Nanobody mutants against a DUF1573 domain-containing protein from Alistipes

Target sequence: MRRFLLLISLALAAGTLGGQPSLKFLKKSVDLGPADPKGAPVAESVAFVNAGDEPLVVLKVAKSCECVQAKFSKRPVMPGDTAVLTVTFNPRGQQSGDYLRALKVYANTPEKMHILTVQGSVGTK

Starting nanobody, numbered sequentially along the chain: QVQLVESGGGLVQAEGSLRLSCLVSGDVLSIIVMGWYRQAPGKQREFVARISDDGSIRYADSVRGRFTISKDNSKKTLYLQMGSLQPEDTAVYYCRLISDRDYWGQGTQVTVSS

Structure prediction before any mutation:
Amino acid sequence: MRRFLLLISLALAAGTLGGQPSLKFLKKSVDLGPADPKGAPVAESVAFVNAGDEPLVVLKVAKSCECVQAKFSKRPVMPGDTAVLTVTFNPRGQQSGDYLRALKVYANTPEKMHILTVQGSVGTK
Amino acid sequence: QVQLVESGGGLVQAEGSLRLSCLVSGDVLSIIVMGWYRQAPGKQREFVARISDDGSIRYADSVRGRFTISKDNSKKTLYLQMGSLQPEDTAVYYCRLISDRDYWGQGTQVTVSS
């Protein structure tokens, strides 16, 4: 006789029953417009929202070149709140013409890395 | 898995036209940028055209007025209509898509004879 022992596996997927932070950029493609090759850096603020139900923290922004800088707060962004990340492009020493640079934004979200693009143009002399 | 498949390349006479296509297969989360790049023999890969998520379009100066980028979201396809082709346009043309990752196609050869 086979015993029908229903062993209900406790399928506690850690973190799936709790909330999670969620980073949503309002715009992922940032156009800084034209830059004078001998001019001052150009900048734009990029808004994002915590679309999750746990506090969101931006940990790091990695960039592909020294021509781009990112300024951000490491303070938690509460659920539903909006914060900004400021991107600056320095045109000095850069090739003339159109550019596009990827920024990797690291946060305490389940998808740890988020891409933001920065584009514009560097004029000729 | 996301894949980009270019087609429409080939041999064409100067002043001719070609239409390149880039089919996006697989599920893609929010697309940030789609574009075309090219690499001629012995040269660095260079920007040709792009469409950003706000609908803005950019062209390299060398192709402005001759090339037209467009997309069809229902067919998941990016296009490059190339007109008034010159021998200097000879290159491998690559499709690029930036979303959750930075994707590149394998390229399609365009050869313009005089």

All structures and outcomes here are computed predictions, and none has been checked by experiment.

1. Asp53→Asn changes a CDR2 residue that hydrogen-bonds to the backbone of target Lys28. The mutant underperforms its parent, the starting nanobody, in silico. It has no dependable binding pose from which to read new contacts. Asparagine keeps aspartate's size but loses its charge, so a negative group may be useful beside target Lys27 and Lys28.

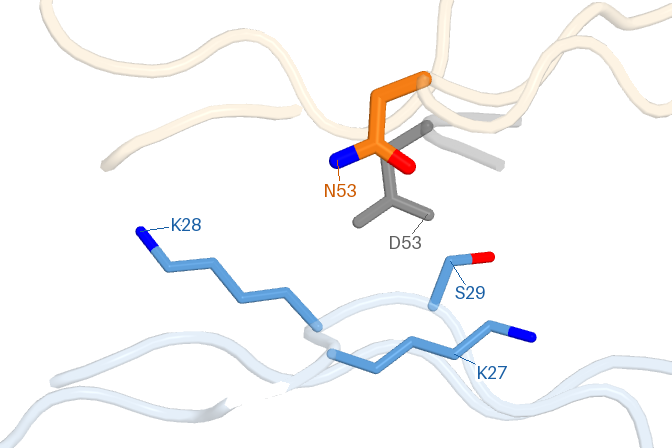
Asp53→Asn overlaid on the parent's pose near target Lys27, Lys28 and Ser29, with the old side chain gray, the new one orange and target residues blue. These views use one predicted model apiece and draw its polar contacts as dashes; the text follows the consensus of the predictions, so the two can differ.

2. Ile98→Val shortens a CDR3 side chain that rests against target Ile115 and Thr117. Predicted affinity is higher, and this mutant becomes the parent. Valine, one methylene smaller, only grazes Thr117. Reduced contact does not itself explain a gain, though the smaller residue may let the neighbouring loops settle better against the target.

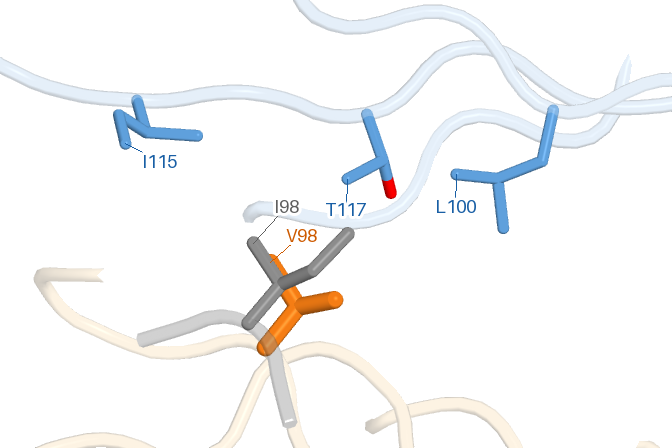
Ile98→Val with target Leu100, Ile115 and Thr117.

3. Asp53→Asn is now made in the Val98 parent, where the aspartate hydrogen-bonds to the backbone of both target Lys28 and Ser29. Predicted affinity is much lower, and the model cannot place the mutant with confidence. A neutral amide accepts hydrogen bonds less strongly than a carboxylate, which may matter more with two backbone partners involved.

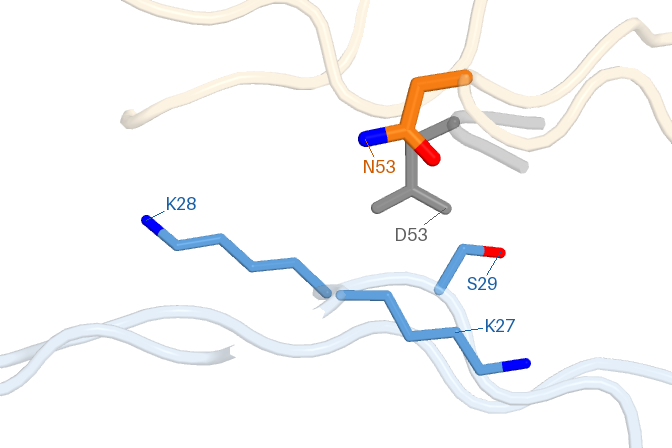
Asp53→Asn superimposed on the parent's pose beside target Lys27, Lys28 and Ser29.

4. Arg58→Tyr replaces a CDR2 residue that forms a salt bridge with target Asp31 and lies against Gly120. The replacement is expected to reduce affinity sharply. No reliable pose emerges. Tyrosine offers a broad ring for packing but no positive charge, so losing the ion pair is a likely cause.

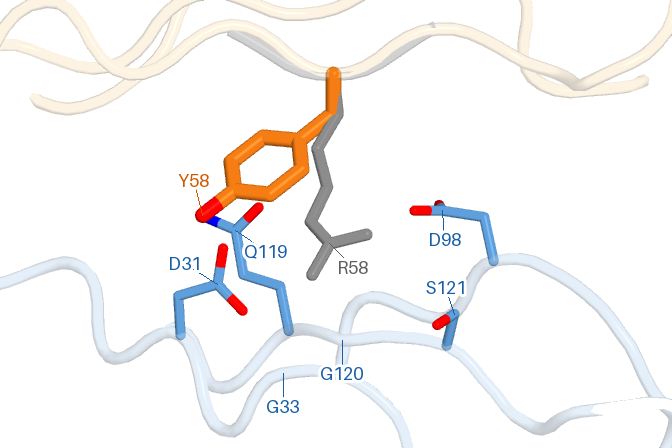
Arg58→Tyr overlaid on the parent's pose near target Asp31, Asp98 and Gly120.

5. Asp53→Arg reverses the charge of the residue that hydrogen-bonds to the target backbone at Lys28 and Ser29. In silico, the mutant underperforms by a wide margin. Its placement is uncertain, but the chemistry suggests a reason: arginine's side chain cannot accept hydrogen bonds, and it brings positive charge toward two target lysines.

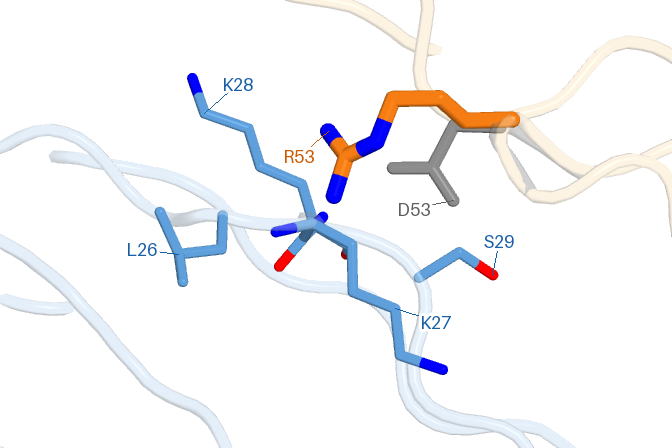
Asp53→Arg superimposed on the parent's pose beside target Lys27, Lys28 and Ser29.

6. Ser30→Tyr enlarges a CDR1 residue that only brushes target Lys28. Predicted affinity is lower. The tyrosine does pack against Lys28, and binder Arg96 gains a hydrogen bond to the backbone of target Leu100. However, three contacts disappear: binder Ile32 with target Ser29, binder Ser52 with target Gln119, and binder Asp53 with the Lys28 backbone. Accommodating the ring may shift the binder enough to cost more than it adds.

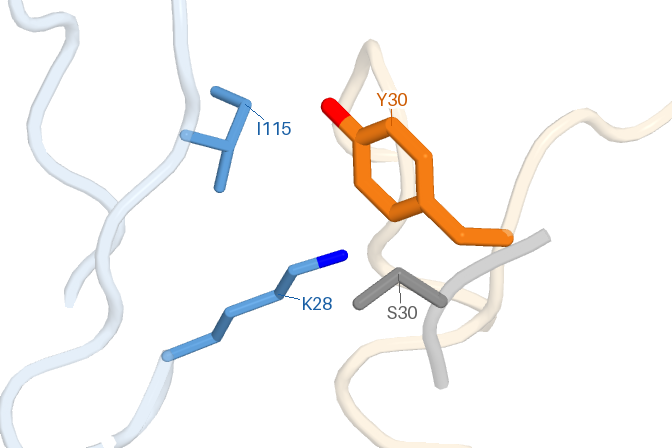
Ser30→Tyr with target Lys28 and Ile115.

7. Ser99→Asn alters a CDR3 residue in glancing contact with target Ile115. This mutant underperforms the parent in silico. The asparagine makes no lasting contact with the target. So small a change in contacts explains little, although a larger side chain could affect the loop's shape.

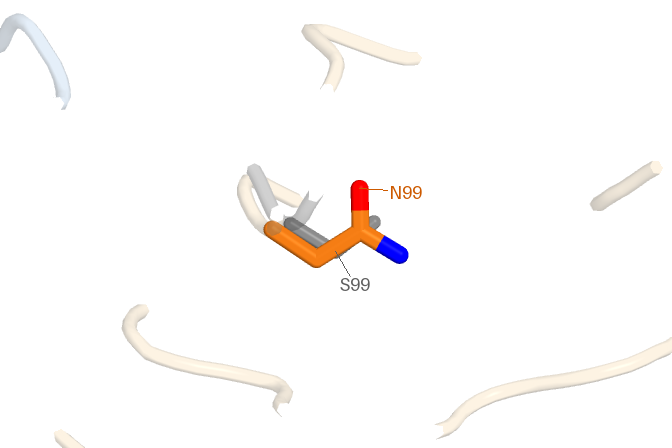
Ser99→Asn with the parent laid onto the mutant's pose and no target residue near enough to draw.

8. Ser30→His puts an imidazole ring where CDR1 lightly touches target Lys28. Predicted affinity is essentially unchanged, and the parent is kept. Histidine also just skims Lys28. Binder Arg96 gains a hydrogen bond to the target Leu100 backbone, and binder Asp102 meets target Ala102. Meanwhile, binder Arg50 and Ser52 lose their hydrogen bonds to target Gln119, and binder Ile32 leaves target Ser29. These gains and losses may roughly cancel.

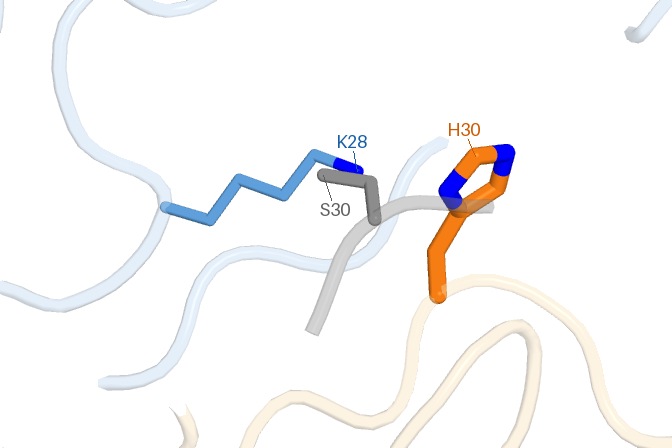
Ser30→His next to target Lys28.

9. Ser99→Arg introduces a long, positive side chain at the CDR3 position that grazes target Ile115. The replacement is expected to reduce affinity. The resulting pose is too uncertain to interpret. Since asparagine also underperforms in silico, the loop may prefer a small residue here.

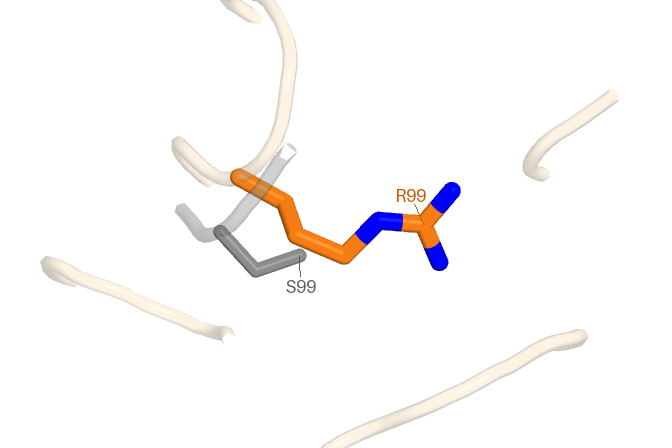
Ser99→Arg, with no target residue close enough to be shown.

10. Val33→Ile adds one methylene to a CDR1 residue nestled against target Leu100. Predicted affinity falls steeply. The model finds no convincing arrangement for the complex. Both side chains are hydrophobic and branched, which points to size as the problem: valine may already fill the available space.

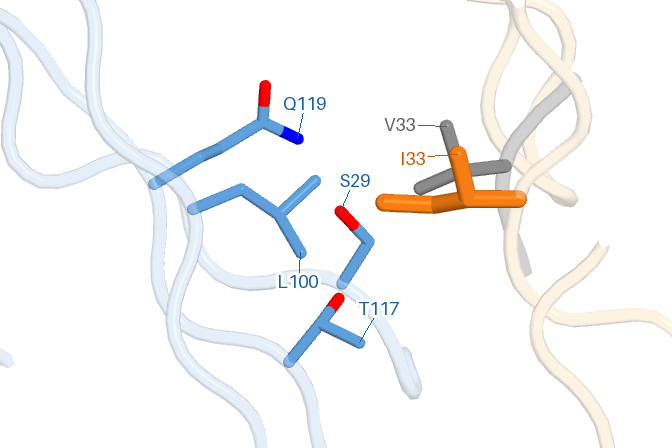
Val33→Ile among target Ser29, Leu100, Thr117 and Gln119.

11. Arg50→Gln changes a CDR2 residue that forms a salt bridge with target Asp98, packs against Leu100 and Gln119, and hydrogen-bonds to Gln119. The mutant badly underperforms in silico and has no trustworthy pose. Glutamine can still donate hydrogen bonds, but it is shorter and neutral, so it probably cannot serve all these partners at once.

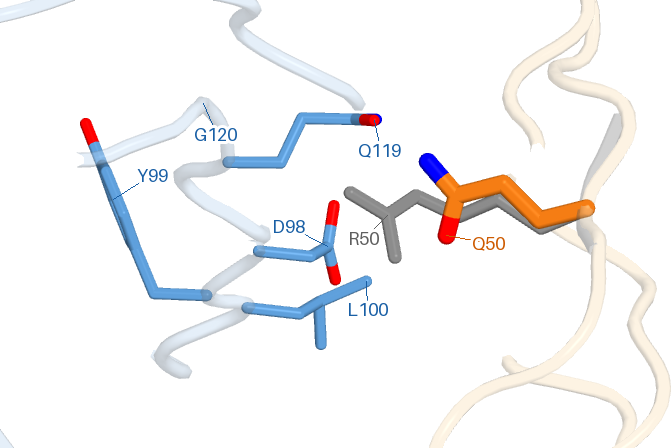
Arg50→Gln overlaid on the parent's pose near target Asp98, Leu100 and Gln119.

12. Asp100→Tyr replaces a CDR3 residue that makes only marginal contact with target Ile115. Predicted affinity is far lower. The mutant's position on the target is unresolved, and the old contact is too slight to explain the loss. The aspartate may support the loop's conformation, or the ring may be too bulky.

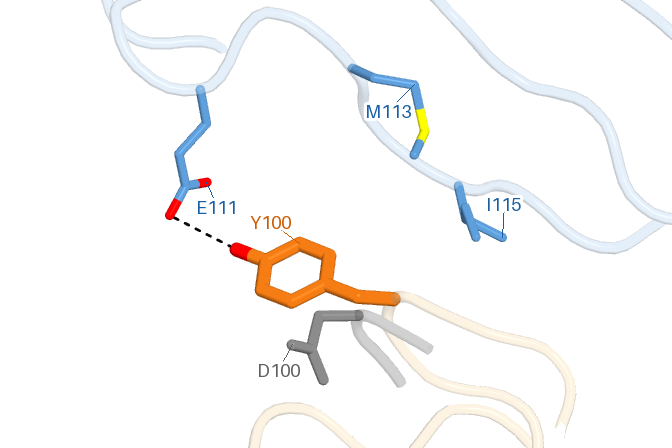
Asp100→Tyr with target Glu111, Met113 and Ile115.

13. Ser52→Asp adds charge to a CDR2 residue that hydrogen-bonds to target Ser29 and Gln119. A large reduction in affinity is expected, and no well-defined pose is found. Serine's hydroxyl can both donate and accept hydrogen bonds, whereas a carboxylate only accepts. The new charge may also be repelled by nearby target Asp31.

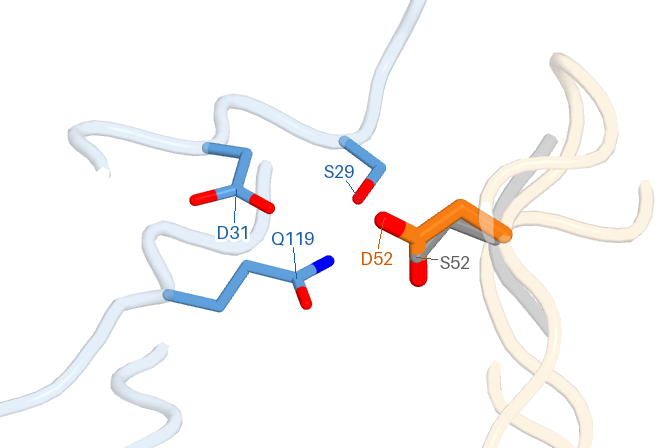
Ser52→Asp superimposed on the parent's pose beside target Ser29, Asp31 and Gln119.

14. Arg58→Ile puts a branched hydrocarbon in place of the CDR2 arginine that pairs with target Asp31 and covers Gly120. This mutant strongly underperforms in silico. It cannot be positioned reliably. Like tyrosine, isoleucine would leave the target's carboxylate without its positive partner.

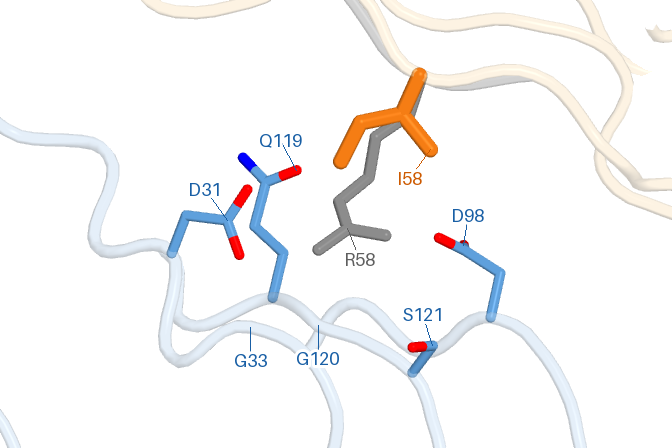
Arg58→Ile overlaid on the parent's pose near target Asp31, Asp98 and Gly120.

15. Arg50→Ile makes a nonpolar residue of the CDR2 arginine that contacts target Asp98, Leu100 and Gln119. Predicted affinity is much lower, with no credible pose. Isoleucine could in principle pack against Leu100, but it forms neither a salt bridge nor a side-chain hydrogen bond. Together with the glutamine result, this suggests that the position needs arginine's charge and reach.

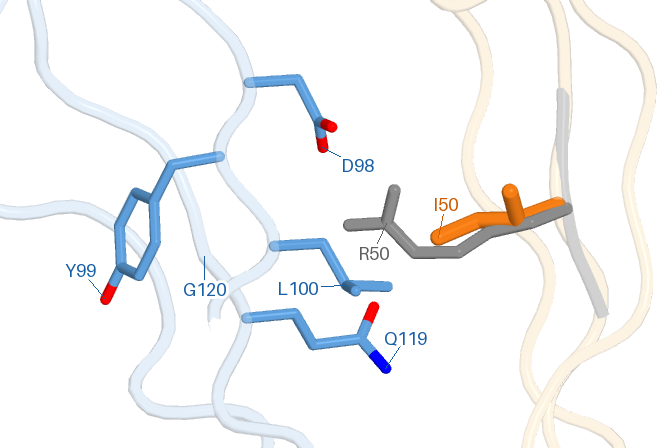
Arg50→Ile superimposed on the parent's pose beside target Asp98, Leu100 and Gln119.

16. Arg58→His places a polar ring at the position that bridges to target Asp31 and lies on Gly120. The replacement is expected to reduce affinity greatly. The binding geometry is again doubtful. Histidine is short and mostly uncharged at neutral pH, so polarity alone appears insufficient here.

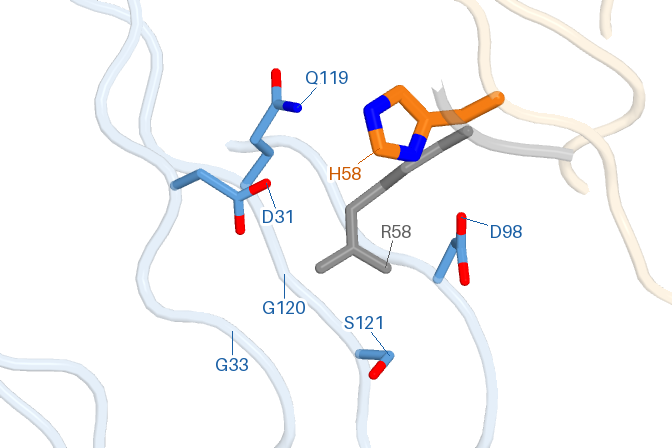
Arg58→His among target Asp31, Asp98, Gln119 and Gly120.

17. Arg58→Lys keeps the positive charge of the residue that contacts target Asp31 and Gly120. Predicted affinity is lower, though the drop is smaller than with tyrosine, isoleucine or histidine. Lysine pairs with target Asp98 instead of Asp31. Binder Gln44 and Arg45 reach target Gln95, and binder Arg96 bonds to the target Leu100 backbone, but binder Ser52 and Asp53 lose their hydrogen bonds to target Gln119 and Lys28, respectively. Charge seems to preserve a defined pose, while arginine's longer, flat-ended side chain probably fits better.

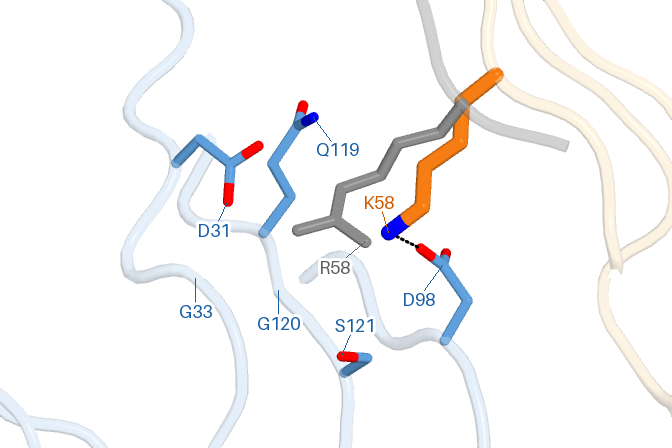
Arg58→Lys among target Asp31, Asp98, Gln119 and Gly120.

18. Ser30→Asp brings a negative charge to the CDR1 position that brushes target Lys28. The mutant performs on a par with the parent in silico and is not carried forward. The aspartate still only grazes Lys28, without a salt bridge. Binder Arg96 gains its hydrogen bond to the target Leu100 backbone, while binder Arg50, Asp53 and Asp54 lose polar links to target Gln119, Lys28 and Lys27, respectively. The contacts do not explain the even outcome.

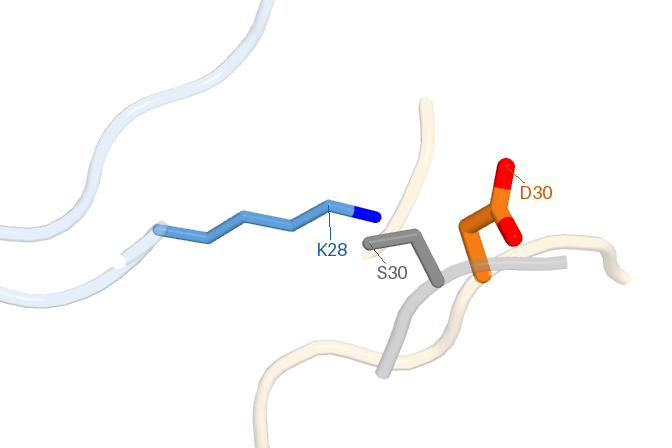
Ser30→Asp next to target Lys28.

19. Ile32→Thr puts a smaller, polar side chain at a CDR1 position that packs against target Lys28, Ser29, Ile115 and Thr117. The mutant outperforms the parent by a wide margin in silico and takes its place. Threonine gives up the Ser29 contact, keeps the rest and adds a hydrogen bond to Thr117. Its branched shape probably preserves the packing, while its hydroxyl suits this partly polar surface.

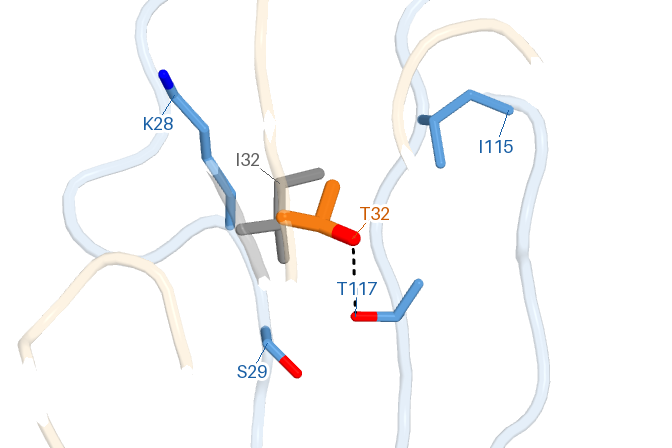
Ile32→Thr with target Lys28, Ser29, Ile115 and Thr117.

The best design overall carries Ile98→Val and Ile32→Thr. Its interface is modelled with confidence, and its predicted affinity is far higher than that of the starting nanobody.

Final sequence: QVQLVESGGGLVQAEGSLRLSCLVSGDVLSITVMGWYRQAPGKQREFVARISDDGSIRYADSVRGRFTISKDNSKKTLYLQMGSLQPEDTAVYYCRLVSDRDYWGQGTQVTVSS

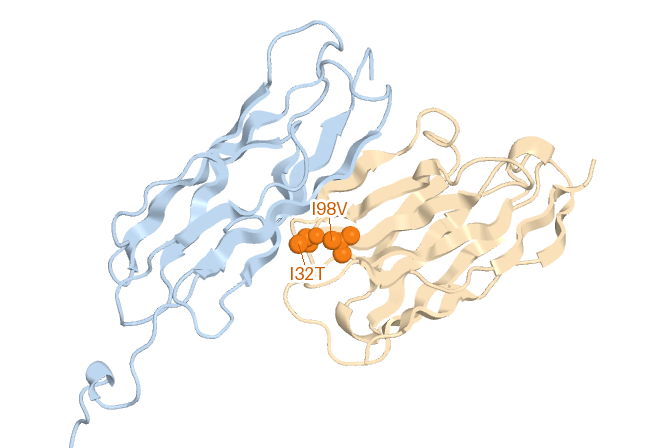
The final complex, with the target pale blue, the binder pale orange and the side chains that differ from the start shown as orange spheres.

Against this target, the predictions favor a CDR2 whose charges complement the surface. Binder positions 50 and 58 are best as arginines, paired with target Asp98 and Asp31, and even lysine is an incomplete substitute at 58. Binder position 53 prefers aspartate against the backbone of target Lys28 and Ser29, and position 52 prefers a small hydroxyl beside target Gln119. The final model also pairs binder Asp54 with target Lys27, binder Asp61 with target Lys125, and binder Phe47 with target Asp98, although no replacement tests these contacts.

Along target Leu100, Ile115 and Thr117, the predictions favor compact, branched side chains on the binder: valine at 33 and 98, and threonine at 32, where it can both pack and hydrogen-bond. Binder position 30 tolerates histidine or aspartate without predicted benefit. The changes to avoid are removing or reversing the charges at binder positions 50, 53 and 58, adding a negative charge at 52, placing tyrosine at 30 or 100, and enlarging the residues at 33 or 99.